The binder covers a sheet of strands on a bacterial VOC family protein, along with the helices and loops at its edges. This surface mixes aromatic and aliphatic side chains with histidines, glutamates and arginines. The binder is a 70-residue miniprotein that meets it with two helices and the acidic loop between them.

Target sequence: MFARVSHIGVVVKDMEDALNVYTDILGLDPPEHQMDIPELGFKNAMLYMGDLGIELMQTTSTDPKNEFVRFLDRHGEGVYHLCVIVDDIEAQIKSLRAKGAEVLEVPPSQTIGQKRAFVKRRSAKGVLIEMMQG

Starting binder: MTREEKIKEEMEEFKKILEKDYEEFKKEYKKQTGIDEDDDNDDDDNDLNPQAVFLTSAIPGFQEKLRKVP

The two are predicted to dock like this:
Amino acid sequence: MFARVSHIGVVVKDMEDALNVYTDILGLDPPEHQMDIPELGFKNAMLYMGDLGIELMQTTSTDPKNEFVRFLDRHGEGVYHLCVIVDDIEAQIKSLRAKGAEVLEVPPSQTIGQKRAFVKRRSAKGVLIEMMQG
Amino acid sequence: MTREEKIKEEMEEFKKILEKDYEEFKKEYKKQTGIDEDDDNDDDDNDLNPQAVFLTSAIPGFQEKLRKVP
């Protein structure tokens, strides 16, 4: 298996504040684009530390069932997930499950043509790992 | 058309496609987990709902595409 890191996701409470931290204080280049999807209660910005993507994720939802609301309530701001690229995602899923890991498969779709899969936090010492077919 | 205008058109199209793909994935999520999103009483060991699954990579991939708009 050959994997490389694509990005990490970081859940934040306020996008402008987080952008100031990551650009002004931490010295990353500003993002070229921000995404605001009010229908989903979600804001996103991508920054880069070298080749590593830093995905800042903010929910504007107040729904207690919203995944990011739950994350903030339990953990505060912080790293939500790690995304890696794998050479053969089907073989990787099979291998992980044979070793007892819990994996959720995400079929290709129009917005993402590559198959993905998530290794659940329980299977990775609390780290949510997203795998994307390379 | 300006680069900014082209990017806005791409964003609107992306939003439409994303909503359709999310609805299709909710069916797959229920098939794999047996959990209906509306009835899901999320515990810590199953922190992942269908919406978050979609948002973690669909948007970064799309933003990378926008960087290449001439």
């Amino acid at each position: 298996m050959f994997a490389r890191v694509s990005h990490i996701g970081v859940v934040v409470k306020d996008m402008e504040d987080a952008l100031n931290v990551y650009t002004d204080i931490l010295g990353l280049d500003p993002p070229e684009h921000q995404m605001d999807i009010p229908e989903l209660g979600f804001k996103n910005a991508m920054l880069y530390m070298g080749d590593l993507g830093i995905e800042l994720m903010q929910t504007t939802s107040t729904d207690p069932k919203n995944e990011f609301v739950r994350f903030l309530d339990r953990h505060g701001e912080g790293v939500y997930h790690l995304c890696v690229i794998v050479d053969d995602i089907e073989a990787q899923i099979k291998s992980l499950r044979a070793k007892g890991a819990e994996v959720l498969e995400v079929p290709p779709s129009q917005t993402i043509g590559q198959k993905r899969a998530f290794v659940k936090r329980r299977s990775a010492k609390g780290v949510l790992i997203e795998m994307m077919q390379g | 058309m300006t680069r900014e205008e082209k990017i806005k058109e791409e964003m609107e199209e992306f939003k439409k496609i994303l909503e359709k793909d999310y609805e299709e994935f909710k069916k797959e999520y229920k098939k794999q987990t047996g959990i209906d999103e509306d009835d899901d009483n999320d515990d810590d060991d199953n922190d992942l709902n269908p919406q978050a699954v979609f948002l973690t990579s669909a948007i970064p991939g799309f933003q990378e595409k926008l960087r290449k708009v001439p």

Nothing here is measured in an experiment: structures and effects on binding alike are computational predictions. Each trial places mutations in the incumbent, the best binder so far.

What happens when the starting binder takes D42A, D44Y and S57D? Predicted affinity is about the same, so the incumbent stays. In the second helix, Ser57 hydrogen-bonds to target Glu130, whereas Asp57 forms a salt bridge with target Arg116 but brings a negative charge close to that glutamate. In the loop, Tyr44 gives up a salt bridge to target Arg74, which binder Asp45 takes over. Gains and losses may cancel.

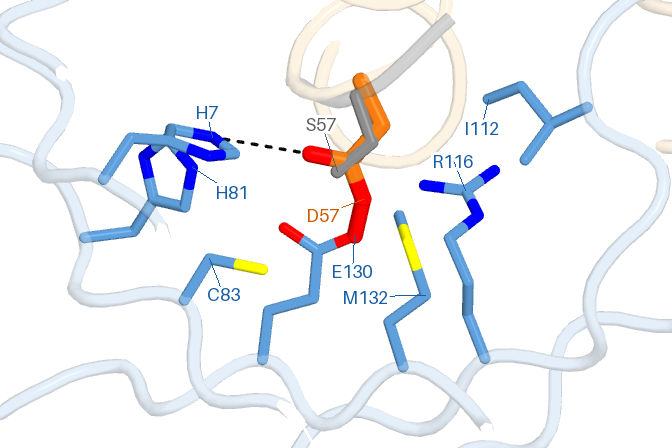
S57D, with the old side chain in gray, the new one in orange, and target residues including His7, Arg116 and Glu130 in blue. In every panel, a dashed line is a polar contact in that particular model; the text follows the consensus of the predictions, so the two can differ.

How do D21F, Y29N and A58S fare? They come out behind in the prediction. In the incumbent, binder Asp21 hydrogen-bonds to the target's Ser109–Thr111 stretch, while Tyr29 and Ala58 rest against target Leu104 and Ile112. Phenylalanine cannot supply those hydrogen bonds, and the other mutations put polar groups at hydrophobic contacts. Any of this could matter, but the variant cannot be placed reliably on the target.

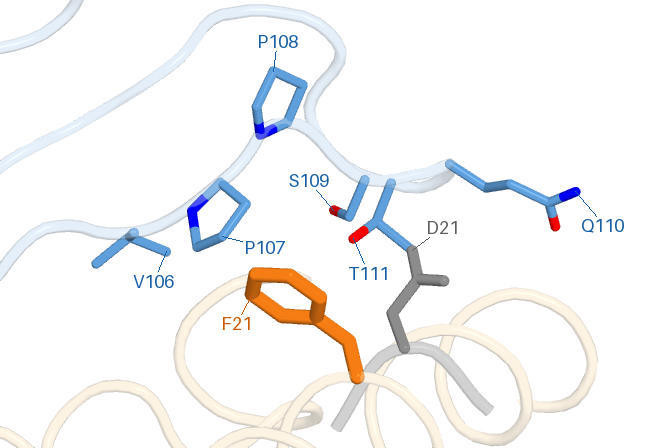
D21F, with the variant laid onto the incumbent's pose, near target Ser109, Gln110 and Thr111.

What about Y29P with L55M? The pair is computed to be unfavorable, and its binding geometry is uncertain. Proline replaces the ring that lies on target Leu104 and, lacking a backbone amide hydrogen, may disturb the binder's first helix. The second mutation alters the leucine that meets target Phe42, so proline cannot take the blame alone.

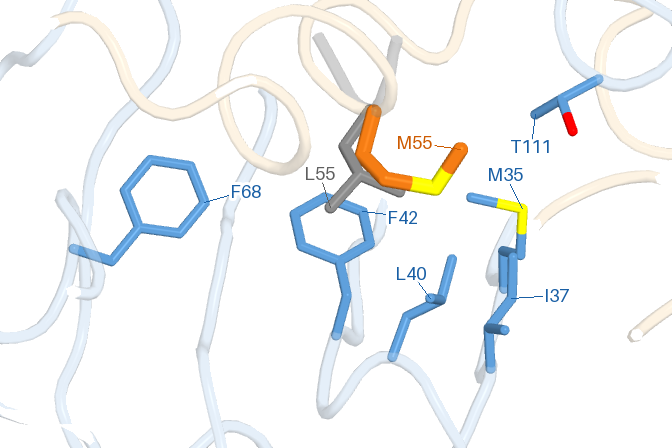
L55M beside target Ile37, Leu40, Phe42 and Phe68.

Do the loop mutations D44G and N46Q make a difference? The prediction is essentially level, and neither is kept. Gly44 loses the salt bridge to target Arg74, and Gln46 finds no lasting partner where Asn46 only grazed target Lys120. That salt bridge appears to contribute little, as is common for charge pairs exposed to water.

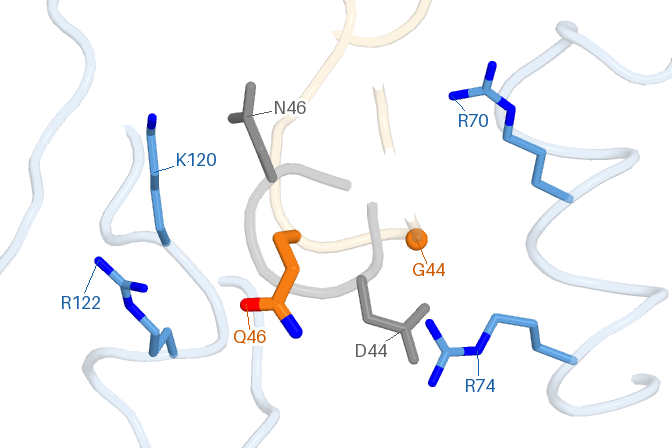
D44G and N46Q with target Arg70, Arg74, Lys120 and Arg122.

What follows from L48M and T56V? The modelled interface holds steady, and the incumbent remains. Binder Met48 touches the same target residues as the leucine did: Leu104, Phe118 and Leu128. Val56 replaces a hydroxyl with a methyl, staying against target Tyr80 and His81 and adding Met57 and Phe118, while a backbone hydrogen bond to target His7 disappears. Both sites seem to tolerate a nonpolar substitute of similar size.

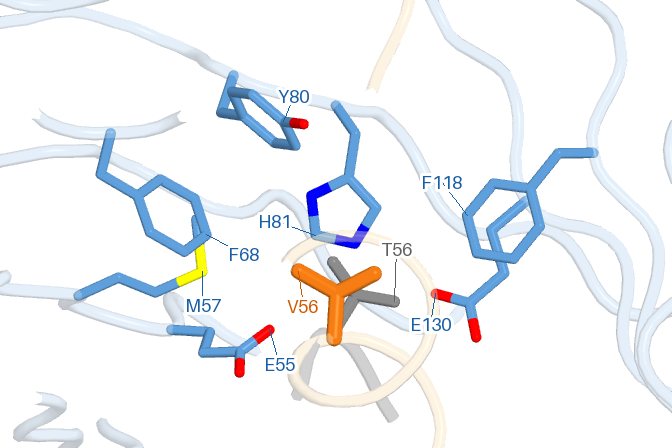
T56V among target Met57, Tyr80, His81 and Phe118.

How does the binder respond to D21N and E64N? Predicted affinity is lower. Asn21 still touches target Ser109 but loses the aspartate's hydrogen bonds, including those to the backbone of target Gln110 and Thr111. A carboxylate is probably the better acceptor for this cluster of donors. Binder position 64 also loses its hydrogen bond to target Tyr48, so the cost may be shared.

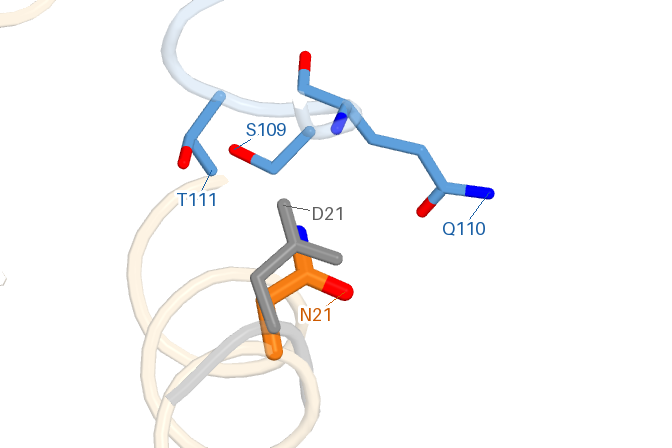
D21N next to target Ser109, Gln110 and Thr111.

Where do I17T and A52I leave the design? It draws about even in the prediction and is not carried forward. Binder Thr17 keeps the isoleucine's contacts with target Gln110 and Thr111. Ile52 stays on target Glu67 and Phe68 and also reaches Tyr80, suggesting that there is room for more bulk here but no evident reward.

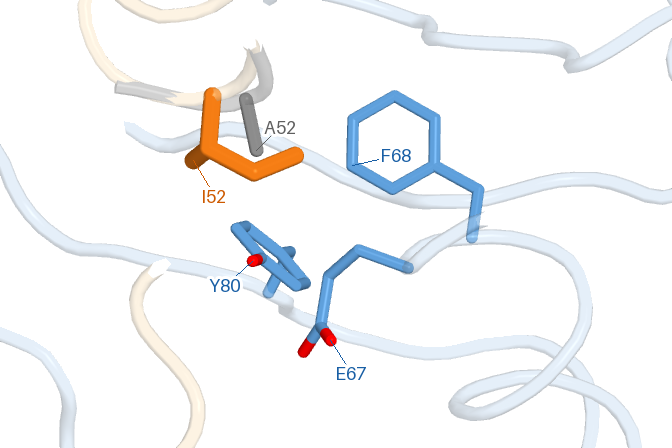
A52I with target Glu67, Phe68 and Tyr80.

What is the effect of L18N with Q51Y? The modelled interface deteriorates, and no dependable placement emerges for the variant. In the incumbent, binder Leu18 leans on target Thr111, and Gln51 only skims target Leu40 and Asn66. Losing a hydrophobic, helix-friendly leucine or accommodating a large ring could each be costly, though neither idea can be checked against new contacts.

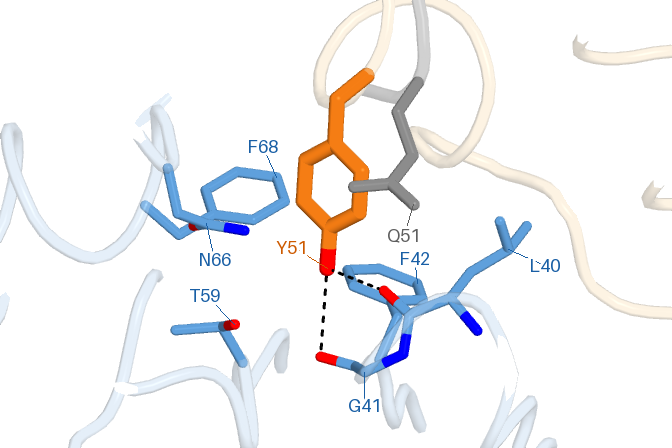
Q51Y near target Leu40, Phe42, Asn66 and Phe68.

And if the mutations are E19A and G61T? They come out ahead in the prediction, and this variant becomes the incumbent. Binder Glu19 sits close to target Glu39, so alanine plausibly relieves a repulsion. Thr61 lightly brushes target Thr111, Gln114 and Met132, where glycine had no stable contact, and may also make the second helix less flexible. Either mutation could be responsible.

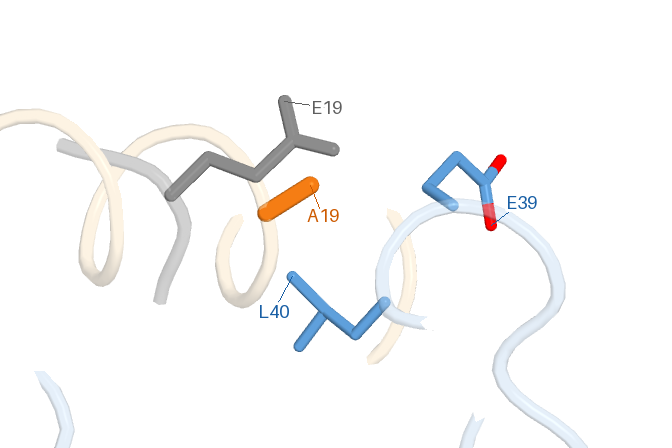
E19A beside target Glu39 and Leu40.

What do Y29K and D42L do to this new incumbent? They are computed to be unfavorable and are dropped. Lys29 fails to hold the tyrosine's contact with target Leu104, and nearby binder Phe25 slips off target Pro107. Leu42 gains a hydrogen bond to target Arg70, though through its backbone. Asparagine, proline and lysine at binder position 29 have now all accompanied setbacks, hinting that the ring matters, although none was tested alone.

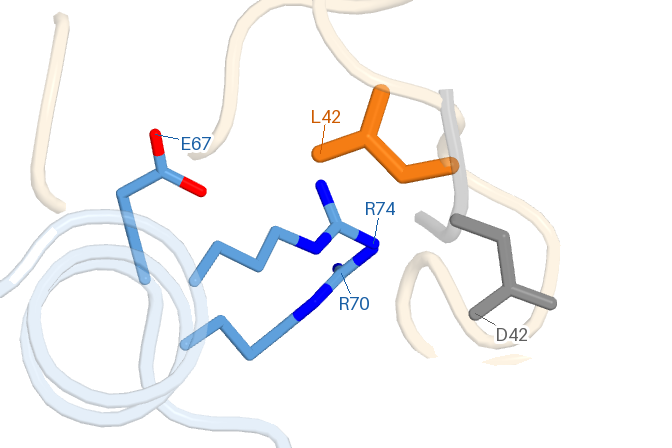
D42L with target Glu67, Arg70 and Arg74.

How does the combination of I17T, N49S and S57T compare? Predicted affinity is higher, and all three pass into the incumbent. Ser49 hydrogen-bonds to target Glu67 through both side chain and backbone, where asparagine simply lay against it. Thr57 gives up the hydrogen bond to target Glu130 but adds Phe118 to its target neighbors Ile112 and Arg116, perhaps thanks to its extra methyl. Thr17 loses touch with target Thr111, making it the least likely contributor.

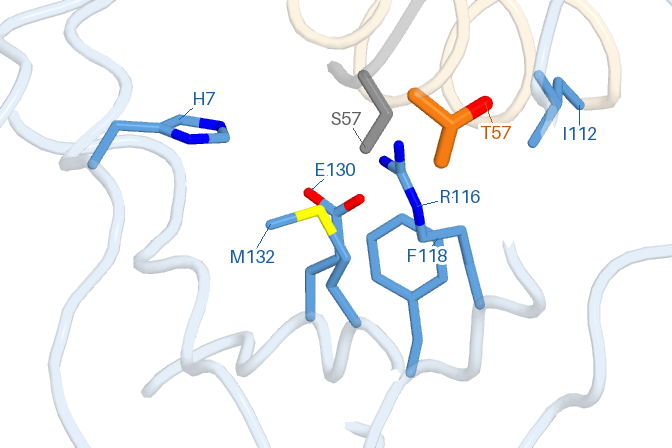
S57T among target Ile112, Arg116, Phe118 and Glu130.

What comes of E28D, I59V and Q63E together? The variant falls far behind in the prediction. Asp28 preserves the contact with target Pro107. The shorter Val59, however, leaves target Ile37 and Phe42, touching Met35 and Asn44, and Glu63 exchanges a hydrogen bond to target Asn44 for one to Tyr48. These shifts cast suspicion on the second helix.

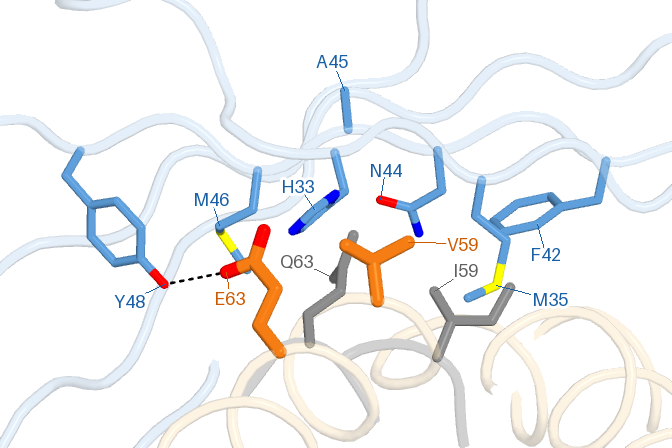
I59V and Q63E with target Met35, Phe42, Asn44 and Tyr48.

What if I59V and Q63E are made without E28D? Predicted affinity is again much lower than the incumbent's, so this pair is enough to cause the drop. Once more Val59 misses target Ile37 and Phe42, and Glu63 bonds to target Tyr48 instead of Asn44. Isoleucine's extra carbon may fill a hydrophobic recess, and glutamine can donate a hydrogen bond where glutamate cannot. Their separate shares remain unknown.

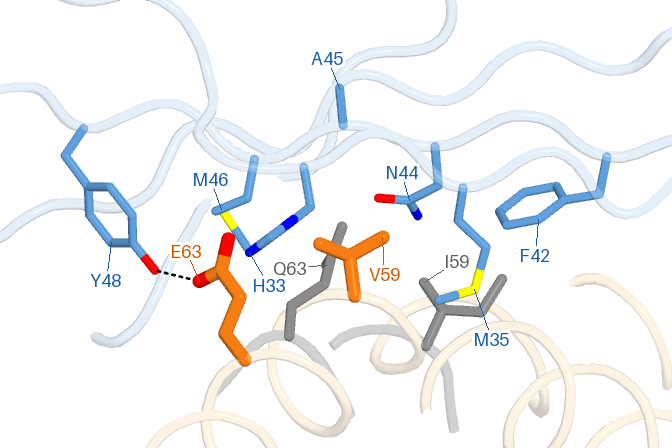
I59V and Q63E near target Phe42, Asn44, Met46 and Tyr48.

Does anything shift with D44Q and N46Q? The modelled interface is about as good as before, and the incumbent stands. Gln44 turns the salt bridge with target Arg74 into a hydrogen bond, while Gln46 lets go of target Lys120 and Arg122. As in the earlier trial at these two positions, the loop seems forgiving.

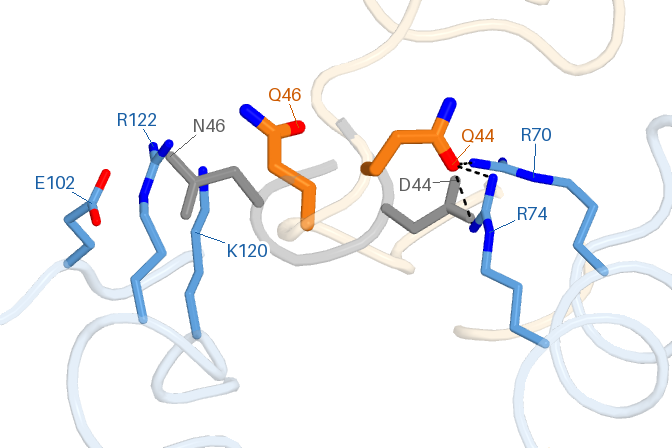
D44Q and N46Q beside target Arg74, Glu102, Lys120 and Arg122.

What does pairing E28D with T56L bring? The modelled interface improves, making this the incumbent. Leu56 retains target Tyr80 and His81 and trades Phe68 for Met57 and Phe118. Asp28 loses contact with target Pro107, so leucine is the likelier source of the gain. Valine reached the same partners in an earlier background without a predicted benefit, which suggests that filling the space matters as well as being nonpolar.

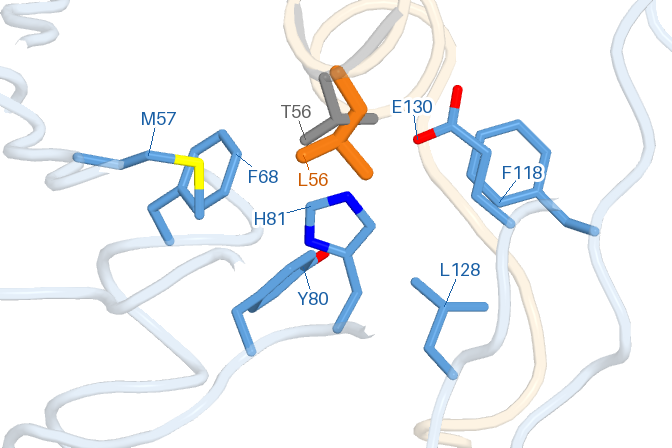
T56L among target Met57, Phe68, Tyr80, His81 and Phe118.

How do F14L, N46Y and L56E turn out? They are computed to be strongly unfavorable. Glu56 loses target Met57 and Tyr80 and puts a carboxylate in largely nonpolar surroundings near target Glu130, probably paying for both lost hydration and repulsion. Tyr46 may add to the cost, abandoning hydrogen bonds to target Glu102 and the backbone of Arg121 and Arg122 for contacts around target Arg70. Leu14 still meets target Met35.

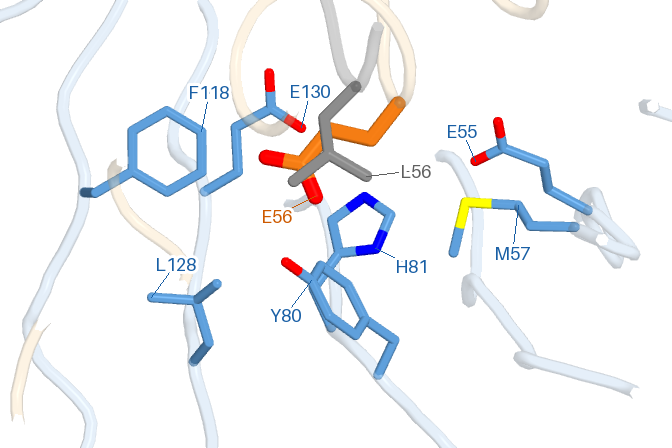
L56E with target Met57, Tyr80, His81 and Glu130.

What is the result of D44N, D45S and F62Y? Predicted affinity is lower, and the incumbent is retained. Ser45 loses the salt bridge to target Arg74, which instead gets a hydrogen bond from binder Asn44. Tyr62 lies against target Met35 just as phenylalanine did. Earlier replacements of binder Asp44 all left Asp45 in place, so removing both charges may be the problem, though a cost from the new tyrosine hydroxyl cannot be excluded.

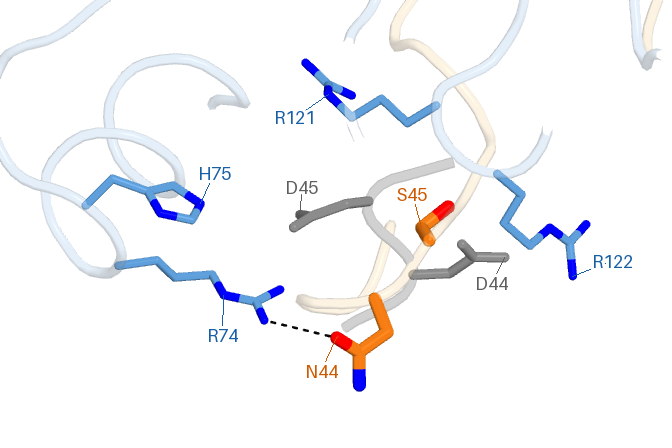
D44N and D45S near target Arg74, His75, Arg121 and Arg122.

The best design overall carries I17T, E19A, E28D, N49S, T56L, S57T and G61T. It comes out far ahead of the starting binder in the prediction, with a confidently modelled interface.

Final binder: MTREEKIKEEMEEFKKTLAKDYEEFKKDYKKQTGIDEDDDNDDDDNDLSPQAVFLLTAIPTFQEKLRKVP

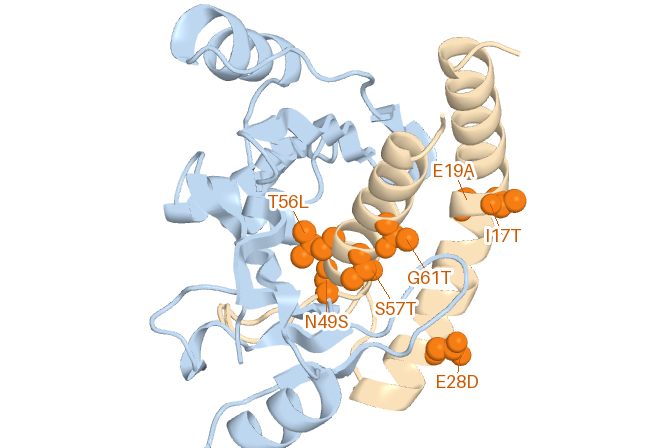
The whole final complex, with the target in pale blue, the binder in pale orange and the side chains that differ from the start as orange spheres.

What, then, does this target want? Bearing in mind that the mutations were tested in groups, the predictions favor a closely fitted, mostly hydrophobic second helix. That means leucine at binder position 56 against target Met57, Tyr80, His81 and Phe118, threonine at 57 against target Ile112, Arg116 and Phe118, and isoleucine at 59 reaching target Ile37 and Phe42. Around this core they favor neutral hydrogen-bonding groups: binder Ser49 for target Glu67, Thr61 for target Arg116, and Gln63 for target Asn44.

Along the first helix, the predictions favor keeping binder Leu18 by target Ile37 and Leu40, Asp21 bonded to target Thr111, and the ring of Tyr29 on target Leu104. The loop allows more variety, but seems to do best with an acid within reach of target Arg74. They argue against an acid at binder position 19 beside target Glu39, a carboxylate at binder position 56, and a shorter side chain at 59 combined with an acid at 63.